Designing a minibinder against a nuclear transport factor 2 family protein

The target is a nuclear transport factor 2 family protein from Ferrimonas, and the sequence used here may be just one domain of it.

Target sequence: MLFSIIAGQAKADIVPEQVEAPSKQIPDAIQLANEYLAALTARDYGKLSRFYSRETKFVDRTAKKTLTGGSDILTFLRRIHVYTLDYSFEVDHAFHSGSLVVYIGTYKYKSRGDLFGKPGQNIELQIPGVTTIEVDLNDREIKTHTDLLDYDTMRDQLAAQ

The binder is a helical miniprotein of 63 residues.

Starting design: DESLESLKDMSKDEFEFYIEAYKVLVNQLKQEGGGLDEKKKKKIRRLAKLLSKEIKYYYLFFN

Predicted complex (target, then binder):
């Protein structure tokens, strides 16, 4: 629990840094997309459910697959993370226009290998990709999450482990 | 055809950002090339190639 001054009762540390980068310097679309991505990588499905609607699309553009609706998306996310030990997204570049936010980065993944043809061992993956998030600023929800992932690099990493 | 179905999901704005992402990566190689190790260069080149493939596919179907 590391922004301890957040509660007005936090021990009074008047730390400007306790205040995340001031929201007035971060566009609303990026702030919302950042909050969503943090919930996603924390695997906080309760928080994620508040970001999804029945119309939300979750797209794997490399695999040409689309899931529609929060129920199906959450079922999918729970399944792929059943063996996950650690999950993060390292952002190299981010930019936006209006309600569309684009991240260039690397998904970092540690897991039991059961889903990757490596039962009985742990695996580590660093998957480069582009993630595009379209937000609904009015409802504060996600309209579309689209991934373009370098699965060839992932396969190379798996073959070397 | 699943390739056409995939393209129907890509908005013009998303496509424009794939171009922008591609330019960012190419510029990174040009400006920082001497300061990047070969593993990072390979990662950037592969991702740029992935983006260029999507950009080319879009042009072929919607130009």
């Amino acid at each position: 629990m590391l922004f301890s001054i957040i509660a007005g009762q936090a021990k009074a540390d008047i730390v400007p840094e306790q205040v995340e980068a001031p929201s007035k310097q971060i566009p609303d679309a990026i702030q919302l997309a950042n909050e969503y991505l943090a919930a996603l990588t924390a695997r906080d499905y309760g928080k994620l459910s508040r970001f999804y609607s029945r119309e939300t699309k979750f797209v794997d553009r490399t695999a040409k697959k689309t899931l529609t609706g929060g129920s199906d998306i959450l079922t999918f996310l729970r399944r792929i993370h059943v063996y996950t030990l650690d999950y993060s997204f390292e952002v190299d570049h981010a930019f936006h226009s209006g309600s569309l936010v684009v991240y260039i980065g690397t998904y970092k993944y540690k897991s039991r290998g059961d889903l990757f043809g490596k039962p009985g061992q742990n695996i580590e993956l660093q998957i480069p990709g582009v993630t595009t998030i379209e937000v609904d600023l009015n409802d504060r929800e996600i309209k579309t999450h689209t991934d373009l992932l370098d699965y060839d690099t992932m396969r190379d990493q798996l073959a070397a482990q | 055809d699943e390739s056409l179905e995939s393209l129907k999901d890509m908005s013009k704005d998303e496509f424009e950002f794939y171009i922008e992402a591609y330019k960012v990566l190419v510029n990174q190689l040009k400006q920082e090339g001497g300061g990047l190790d070969e593993k990072k260069k390979k990662k950037i080149r592969r991702l740029a190639k992935l983006l260029s493939k999507e950009i080319k596919y879009y042009y072929l179907f919607f130009n």

The site lies mostly on the target's strands, where Phe95, Leu100, Val102, Ile104, Pro128, Val130 and Leu148 form a nonpolar surface. Around them sit the target's polar residues, including Arg61 in a loop, Lys64, Asp92, His93 and Thr106 in strands, and Asp150, Thr153 and Asp156 in or beside a helix. The binder covers this area mainly with its second and third helices, while its first helix reaches Arg61 and Lys64.

All structures and binding effects described here are model predictions, and experiments might show something different. Each variant is compared with the baseline, the best design up to that point, and mutations always refer to the binder.

1. E20M and A21V change neighbors in the binder's second helix, where Glu20 rests against the target's Phe95 and Ala21 against its Ile104. The variant ranks lower, so the starting design remains the baseline. Met20 and Val21 keep the same partners, and the contacts do not explain the loss. Valine's branched side chain may fit poorly in a helix this close to the target, but the methionine could also be responsible.

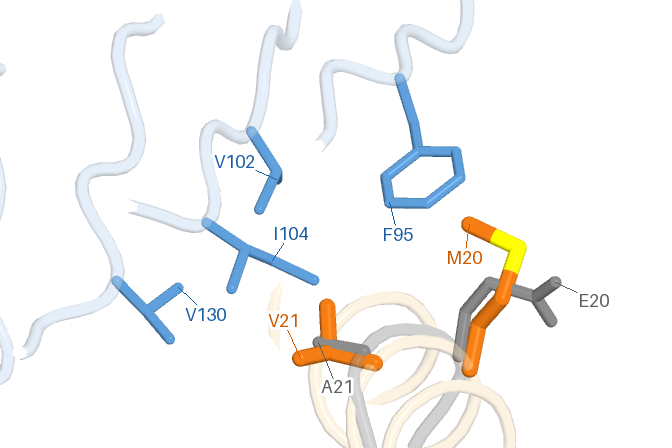
A21V and E20M near the target's Phe95, Val102 and Ile104, with old side chains in gray, new ones in orange and target residues in blue. Throughout, dashed lines are the polar contacts of just the one model drawn; the discussion ignores those that don't recur across predictions.

2. R46L and L50I lie in the third helix. Arg46 forms salt bridges with the target's Asp150 and Asp156 and a hydrogen bond with Thr153, while Leu50 lies against Leu148, Leu149 and Asp150. Predicted binding is reduced, and neither mutation is kept. Leu46 only grazes Asp150 and Thr153, and Ile50 no longer reaches Leu149. Removing a positive charge from this acidic patch is the likeliest cost, though the altered packing at position 50 may contribute.

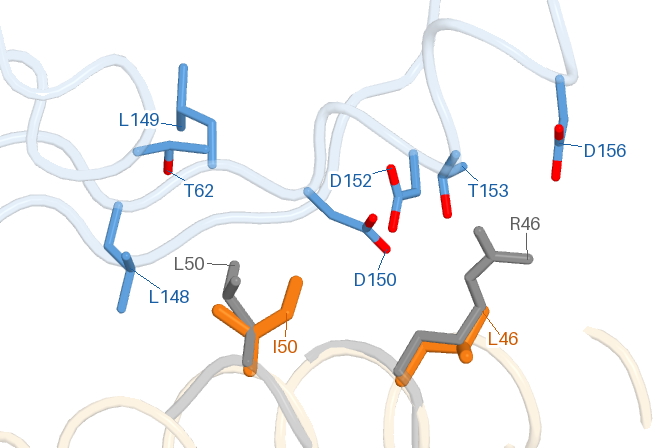
L50I and R46L beside the target's Leu148, Asp150, Thr153 and Asp156.

3. E54V replaces a third-helix glutamate that touches the target's Arg61 and Leu148 without forming a salt bridge. This mutation is expected to enhance affinity, and it enters the baseline. Val54 keeps only the Leu148 contact, and elsewhere the binder's Phe17 loses touch with His96 and its Leu50 with Leu149. The gain therefore comes despite a sparser interface. A small nonpolar side chain probably suits Leu148 better than a carboxylate, which is costly to shield from water when it has no well-placed partner.

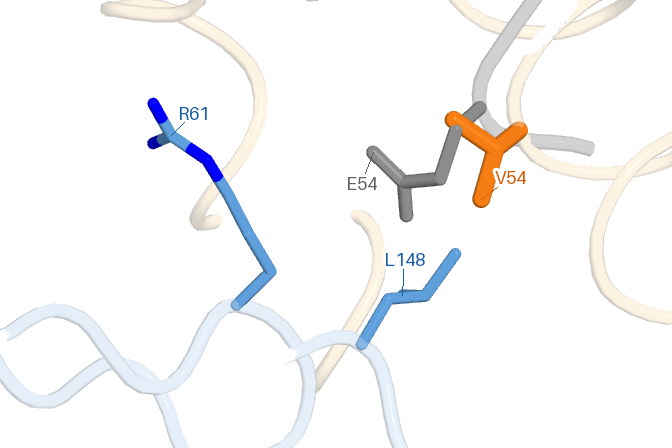
E54V with the target's Arg61 and Leu148.

4. S6Q and L47H affect separate regions. Ser6, in the first helix, makes backbone hydrogen bonding with the target's Arg61 and touches Lys64, while Leu47, in the third, sits over Pro128 and Gly129. The pair ranks far lower and is discarded. Gln6 preserves the serine's interactions. His47 meets Ile104 and Pro128 and hydrogen-bonds to the backbone of Gly105, but the binder's Lys43 loses Thr106 and Pro128, and its Val24 loses Ile104. The polar ring seems to disturb its neighbors by more than its new bond is worth, although Gln6 cannot be ruled out.

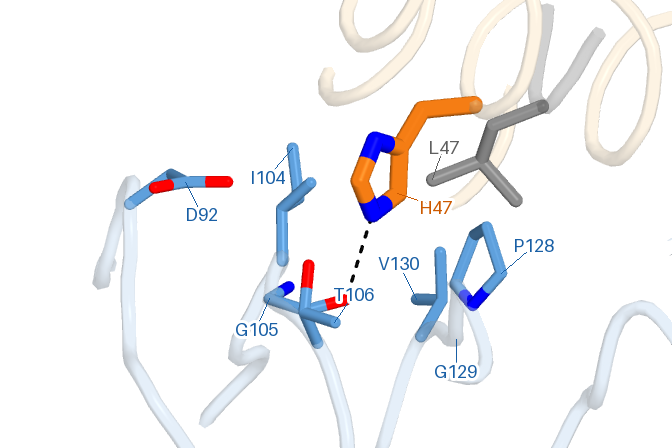
L47H among the target's Ile104, Gly105, Thr106, Pro128 and Gly129.

5. E14L and L25F both fall in the second helix. Glu14 forms a salt bridge with the target's Arg61, and Leu25 touches Ile104. Predicted binding is greatly reduced, and the baseline stands. The variant has no reliable modelled position on the target, so its contacts cannot be read. Leucine cannot pair with the arginine's charge, and phenylalanine may be too bulky beside Ile104; either could account for the result.

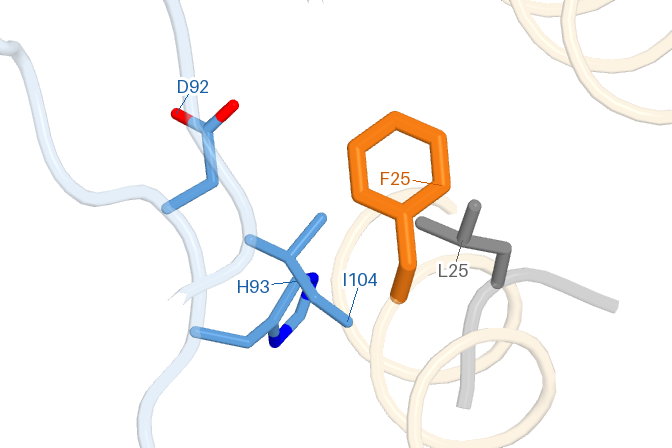
L25F near the target's Asp92, His93 and Ile104, with the variant superimposed on the baseline's pose.

6. A21L enlarges the alanine facing the target's Ile104, and R46T shortens the arginine that bonds to Thr153 and Asp156. Together they are expected to reduce affinity sharply, and both are dropped. No trustworthy complex emerges. The result echoes variants 1 and 2, with possible crowding at position 21 now combined with a lost charge pair at position 46.

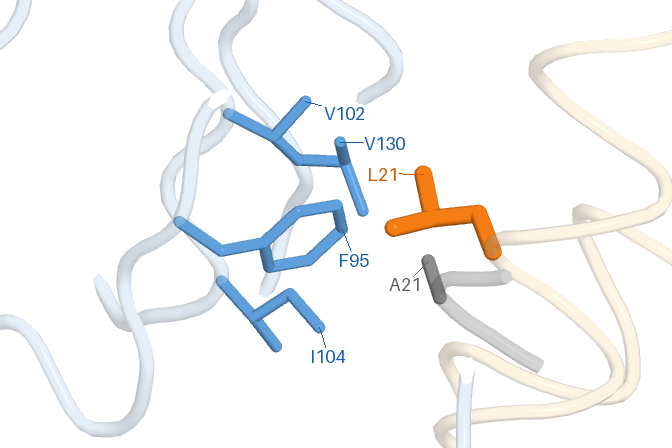
A21L facing the target's Phe95, Val102, Ile104 and Val130.

7. S3E adds a negative charge in the loop at the binder's N-terminus, where Ser3 only brushes the target's Arg61 and Thr62. Predicted binding is essentially unchanged, so serine stays. Glu3 comes just within reach of Lys64 but forms no salt bridge. An exposed and probably mobile residue has little to gain from an opposite charge that is merely nearby.

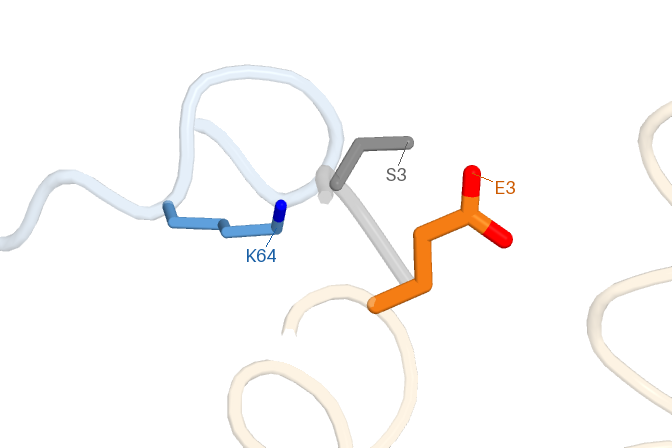
S3E near the target's Lys64, with the earlier binder superimposed on the new pose.

8. L47K puts a lysine in place of the third-helix leucine covering the target's Pro128 and Gly129. It ranks far lower and is not carried forward. The binder can no longer be placed with confidence, and this time a single mutation is responsible. Burying a charge against an uncharged surface is the probable penalty. Taken with the histidine in variant 4, this suggests that position 47 needs a nonpolar side chain.

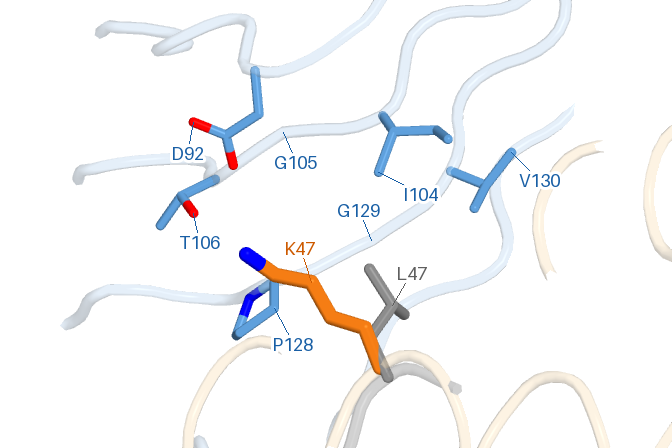
L47K over the target's Ile104, Pro128, Gly129 and Val130, with the variant superimposed on the baseline's pose.

9. A21S and V24I are modest changes one turn apart in the second helix. Ala21 touches the target's Ile104, and Val24 touches both His93 and Ile104. Predicted binding is improved, and both join Val54 in the baseline. Ser21 stays against Ile104 with no hydrogen bond to the target, while Ile24 keeps the valine's partners and also reaches Phe95. The extra carbon plausibly fills a gap while position 21 remains small, but neither mutation is tested alone.

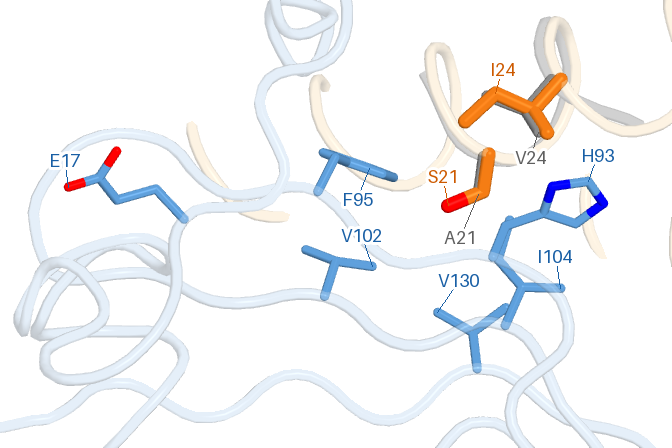
V24I and A21S against the target's His93, Phe95 and Ile104.

10. K23M and K43D each remove a lysine. Lys23, in the second helix, has no lasting contact with the target, whereas Lys43, in the third, hydrogen-bonds to the target's Thr106 and lies along Pro128. The variant ranks far below the baseline and is set aside. Its placement is too uncertain to interpret. K43D is the stronger suspect, since aspartate is much shorter and brings a negative charge toward the target's Asp92, though Met23 might affect the binder's own fold.

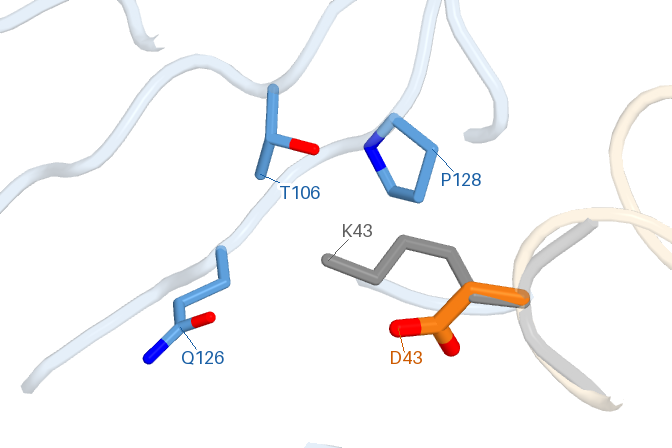
K43D near the target's Thr106, Gln126 and Pro128, with the variant superimposed on the baseline's pose.

11. E14W and F17H alter the early part of the second helix. Glu14 pairs with the target's Arg61, and Phe17 spreads across Phe95, Ser97, Leu100, Val102 and Thr132. A large drop in affinity is predicted, so the baseline is retained. No dependable binding arrangement is found. Tryptophan removes the charge pair and adds bulk, while histidine puts a polar ring on a largely nonpolar patch, and these effects cannot be separated.

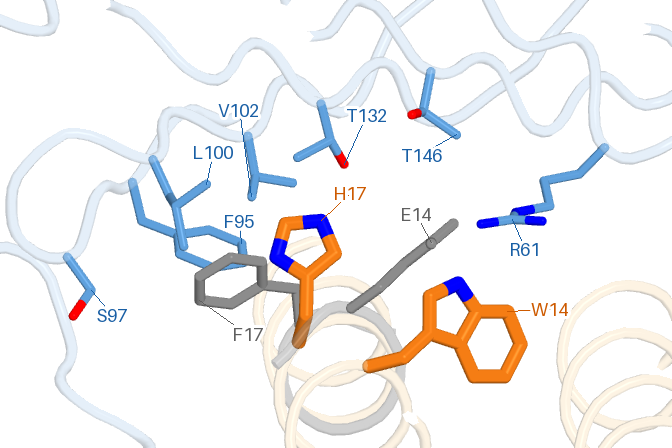
F17H and E14W near the target's Arg61, Phe95, Leu100 and Val102, with the variant superimposed on the baseline's pose.

12. S3D returns to the N-terminal loop, where Ser3 has no consistent target contact in the current baseline. The variant ranks about the same and is not adopted. Asp3 makes only glancing contact with the target's Lys64. With both acidic residues making little difference, this position appears peripheral to the interface.

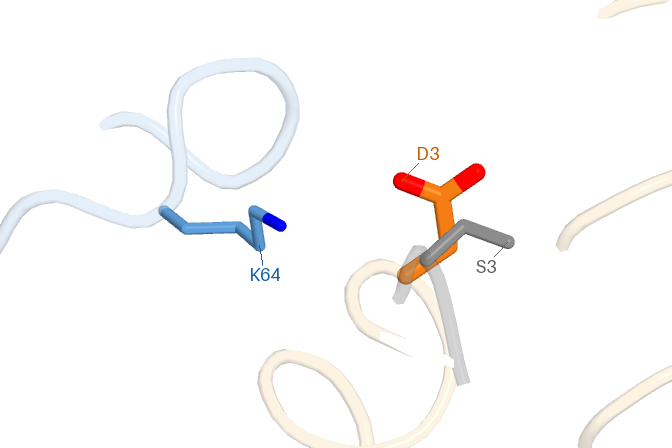
S3D beside the target's Lys64.

13. E14W and S21Y introduce aromatic rings in place of the glutamate paired with the target's Arg61 and the serine against its Ile104. Predicted binding is much reduced, and the mutations are left behind. The model cannot settle on a convincing complex. Tyrosine may hold the second helix away from the strands, but Trp14 also appears in variant 11 and could be enough to cause the loss.

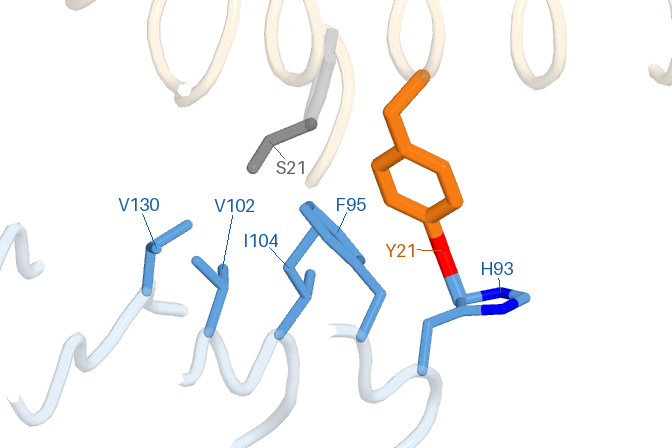
S21Y amid the target's His93, Phe95, Val102, Ile104 and Val130.

14. E16R reverses the charge of a second-helix residue with no regular target contact, and R46M replaces the arginine bonded to the target's Thr153 and Asp156. This combination ranks lower, leaving the baseline as it is. Arg16 also stays clear of the target. Met46 scarcely meets Asp150 and Thr153, although the binder's Leu47 gains contact with Val130. Methionine offers length without charge or hydrogen-bond donors, so the result suggests that arginine's polar tip is what matters here.

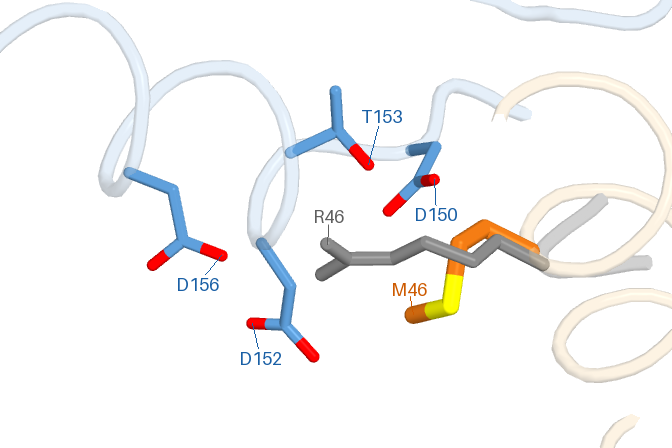
R46M by the target's Asp150, Asp152, Thr153 and Asp156.

15. F17L trims the ring that covers the target's Phe95, Leu100, Val102 and their neighbors, while S21W greatly enlarges the serine facing Ile104. The two are expected to reduce affinity severely, and neither is retained. The modelled binding mode is unreliable. Every variant with a residue larger than serine at position 21 has ranked lower, always alongside another mutation, so crowding is a reasonable inference. Little can be concluded about Leu17.

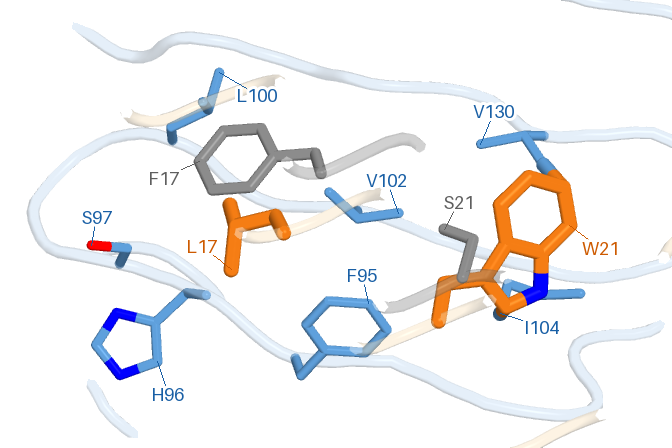
F17L and S21W near the target's Phe95, Leu100, Val102 and Ile104.

16. F17A and Q28E sit toward opposite ends of the second helix. Phe17 contacts the target's Phe95, Ser97, Leu100, Val102 and Thr132, and Gln28 hydrogen-bonds to His93. The variant ranks higher and becomes the baseline. Ala17 touches only Val102, while Glu28 keeps the bond to His93. A carboxylate may be a better partner for the histidine, or removing the ring may let the helix settle more comfortably. Whichever applies, the broad contact made by Phe17 is dispensable here, which points more suspicion at the accompanying mutations in variants 11 and 15.

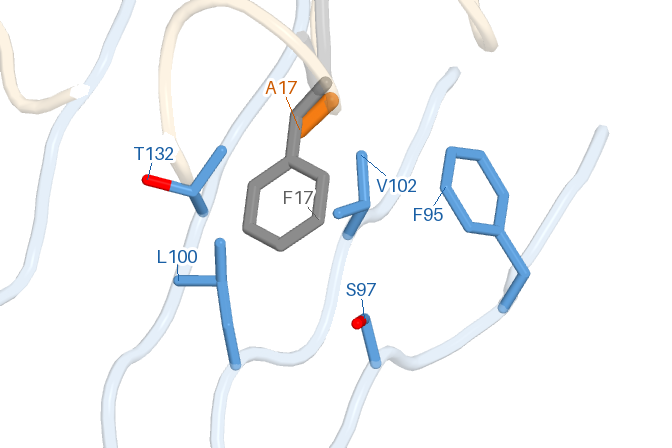
F17A with the target's Phe95, Ser97, Leu100, Val102 and Thr132.

17. E28R reverses the charge of the residue bonded to the target's His93, and L51F enlarges a third-helix leucine resting on Val130. Predicted binding is reduced, so Glu28 and Leu51 remain. Arg28 loses the hydrogen bond and only skims Asp92 and His93, while Phe51 touches Leu148 as well as Val130. The lost bond may outweigh the added packing, or the ring itself may be a poor fit.

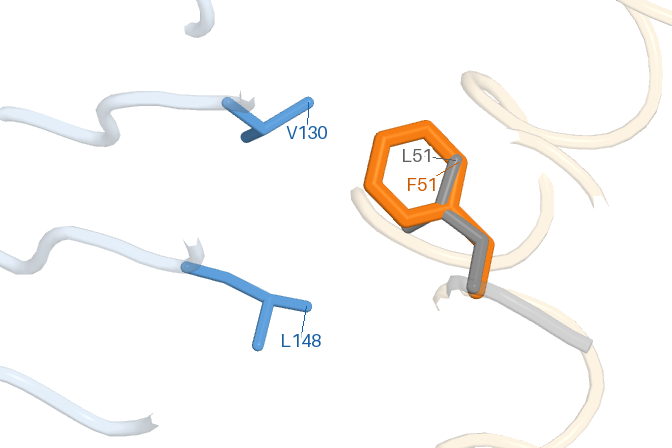
L51F against the target's Val130 and Leu148.

18. M10Y changes a loop residue that lightly touches the target's Arg61, and E14G removes the side chain that forms a salt bridge with the same arginine. The variant ranks far lower, and the baseline holds. There is no credible pose from which to read contacts. Glycine gives up the charge pair and tends to destabilize helices, though the tyrosine may also interfere. Every replacement of Glu14 has come with a large predicted loss, but always with a second mutation.

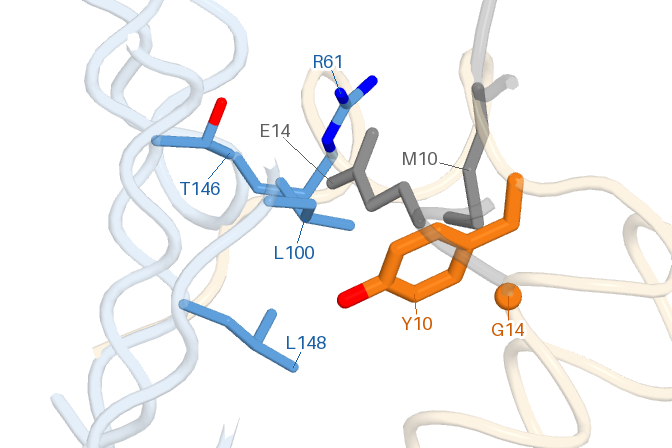
M10Y and E14G near the target's Arg61, Leu100 and Leu148, with the variant superimposed on the baseline's pose.

The best design overall is variant 16, which carries F17A, A21S, V24I, Q28E and E54V. It ranks far higher than the starting design, and its interface is predicted with confidence.

Final design: DESLESLKDMSKDEFEAYIESYKILVNELKQEGGGLDEKKKKKIRRLAKLLSKVIKYYYLFFN

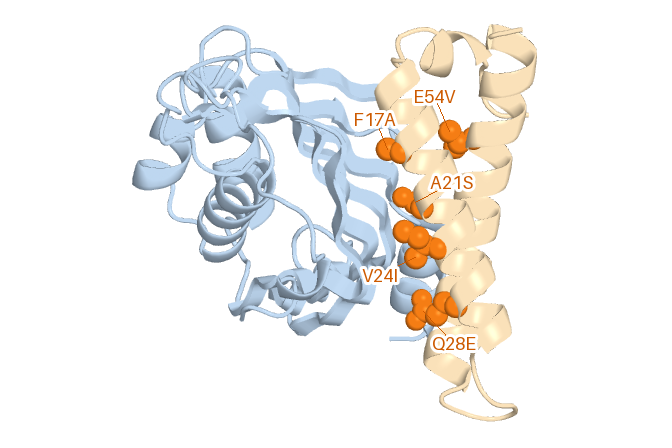
The whole final complex, with the target in pale blue, the binder in pale orange and the side chains that differ from the start as orange spheres.

For this target, the predictions favor a nonpolar center built from side chains of moderate size. On the binder's third helix, Leu47 covers the target's Pro128, Gly129 and Val130, Leu50 and Val54 meet Leu148, and Leu51 meets Val130. The clearest evidence, from single mutations, supports leucine over lysine at 47 and valine over glutamate at 54. On the second helix, Tyr18 lies against Val130 and Leu148 but is never varied. Paired mutations suggest a small residue at 21 facing Ile104 and an isoleucine at 24 spanning His93, Phe95 and Ile104, while alanine is sufficient at 17.

Around that center, the predictions favor matched polar partners: the binder's Glu14 for the target's Arg61, Glu28 for His93, Lys43 for Asp92 and Thr106, and Arg46 for Thr153 and Asp156. In the final model the binder's Glu2 and Asp9 also pair with Lys64 and Arg61, although adding an acid at position 3 makes little difference. The changes to avoid are a charged or polar residue at 47 and, on less direct evidence, bulk at 21, arginine at 28 and loss of the charges at 14, 43 and 46.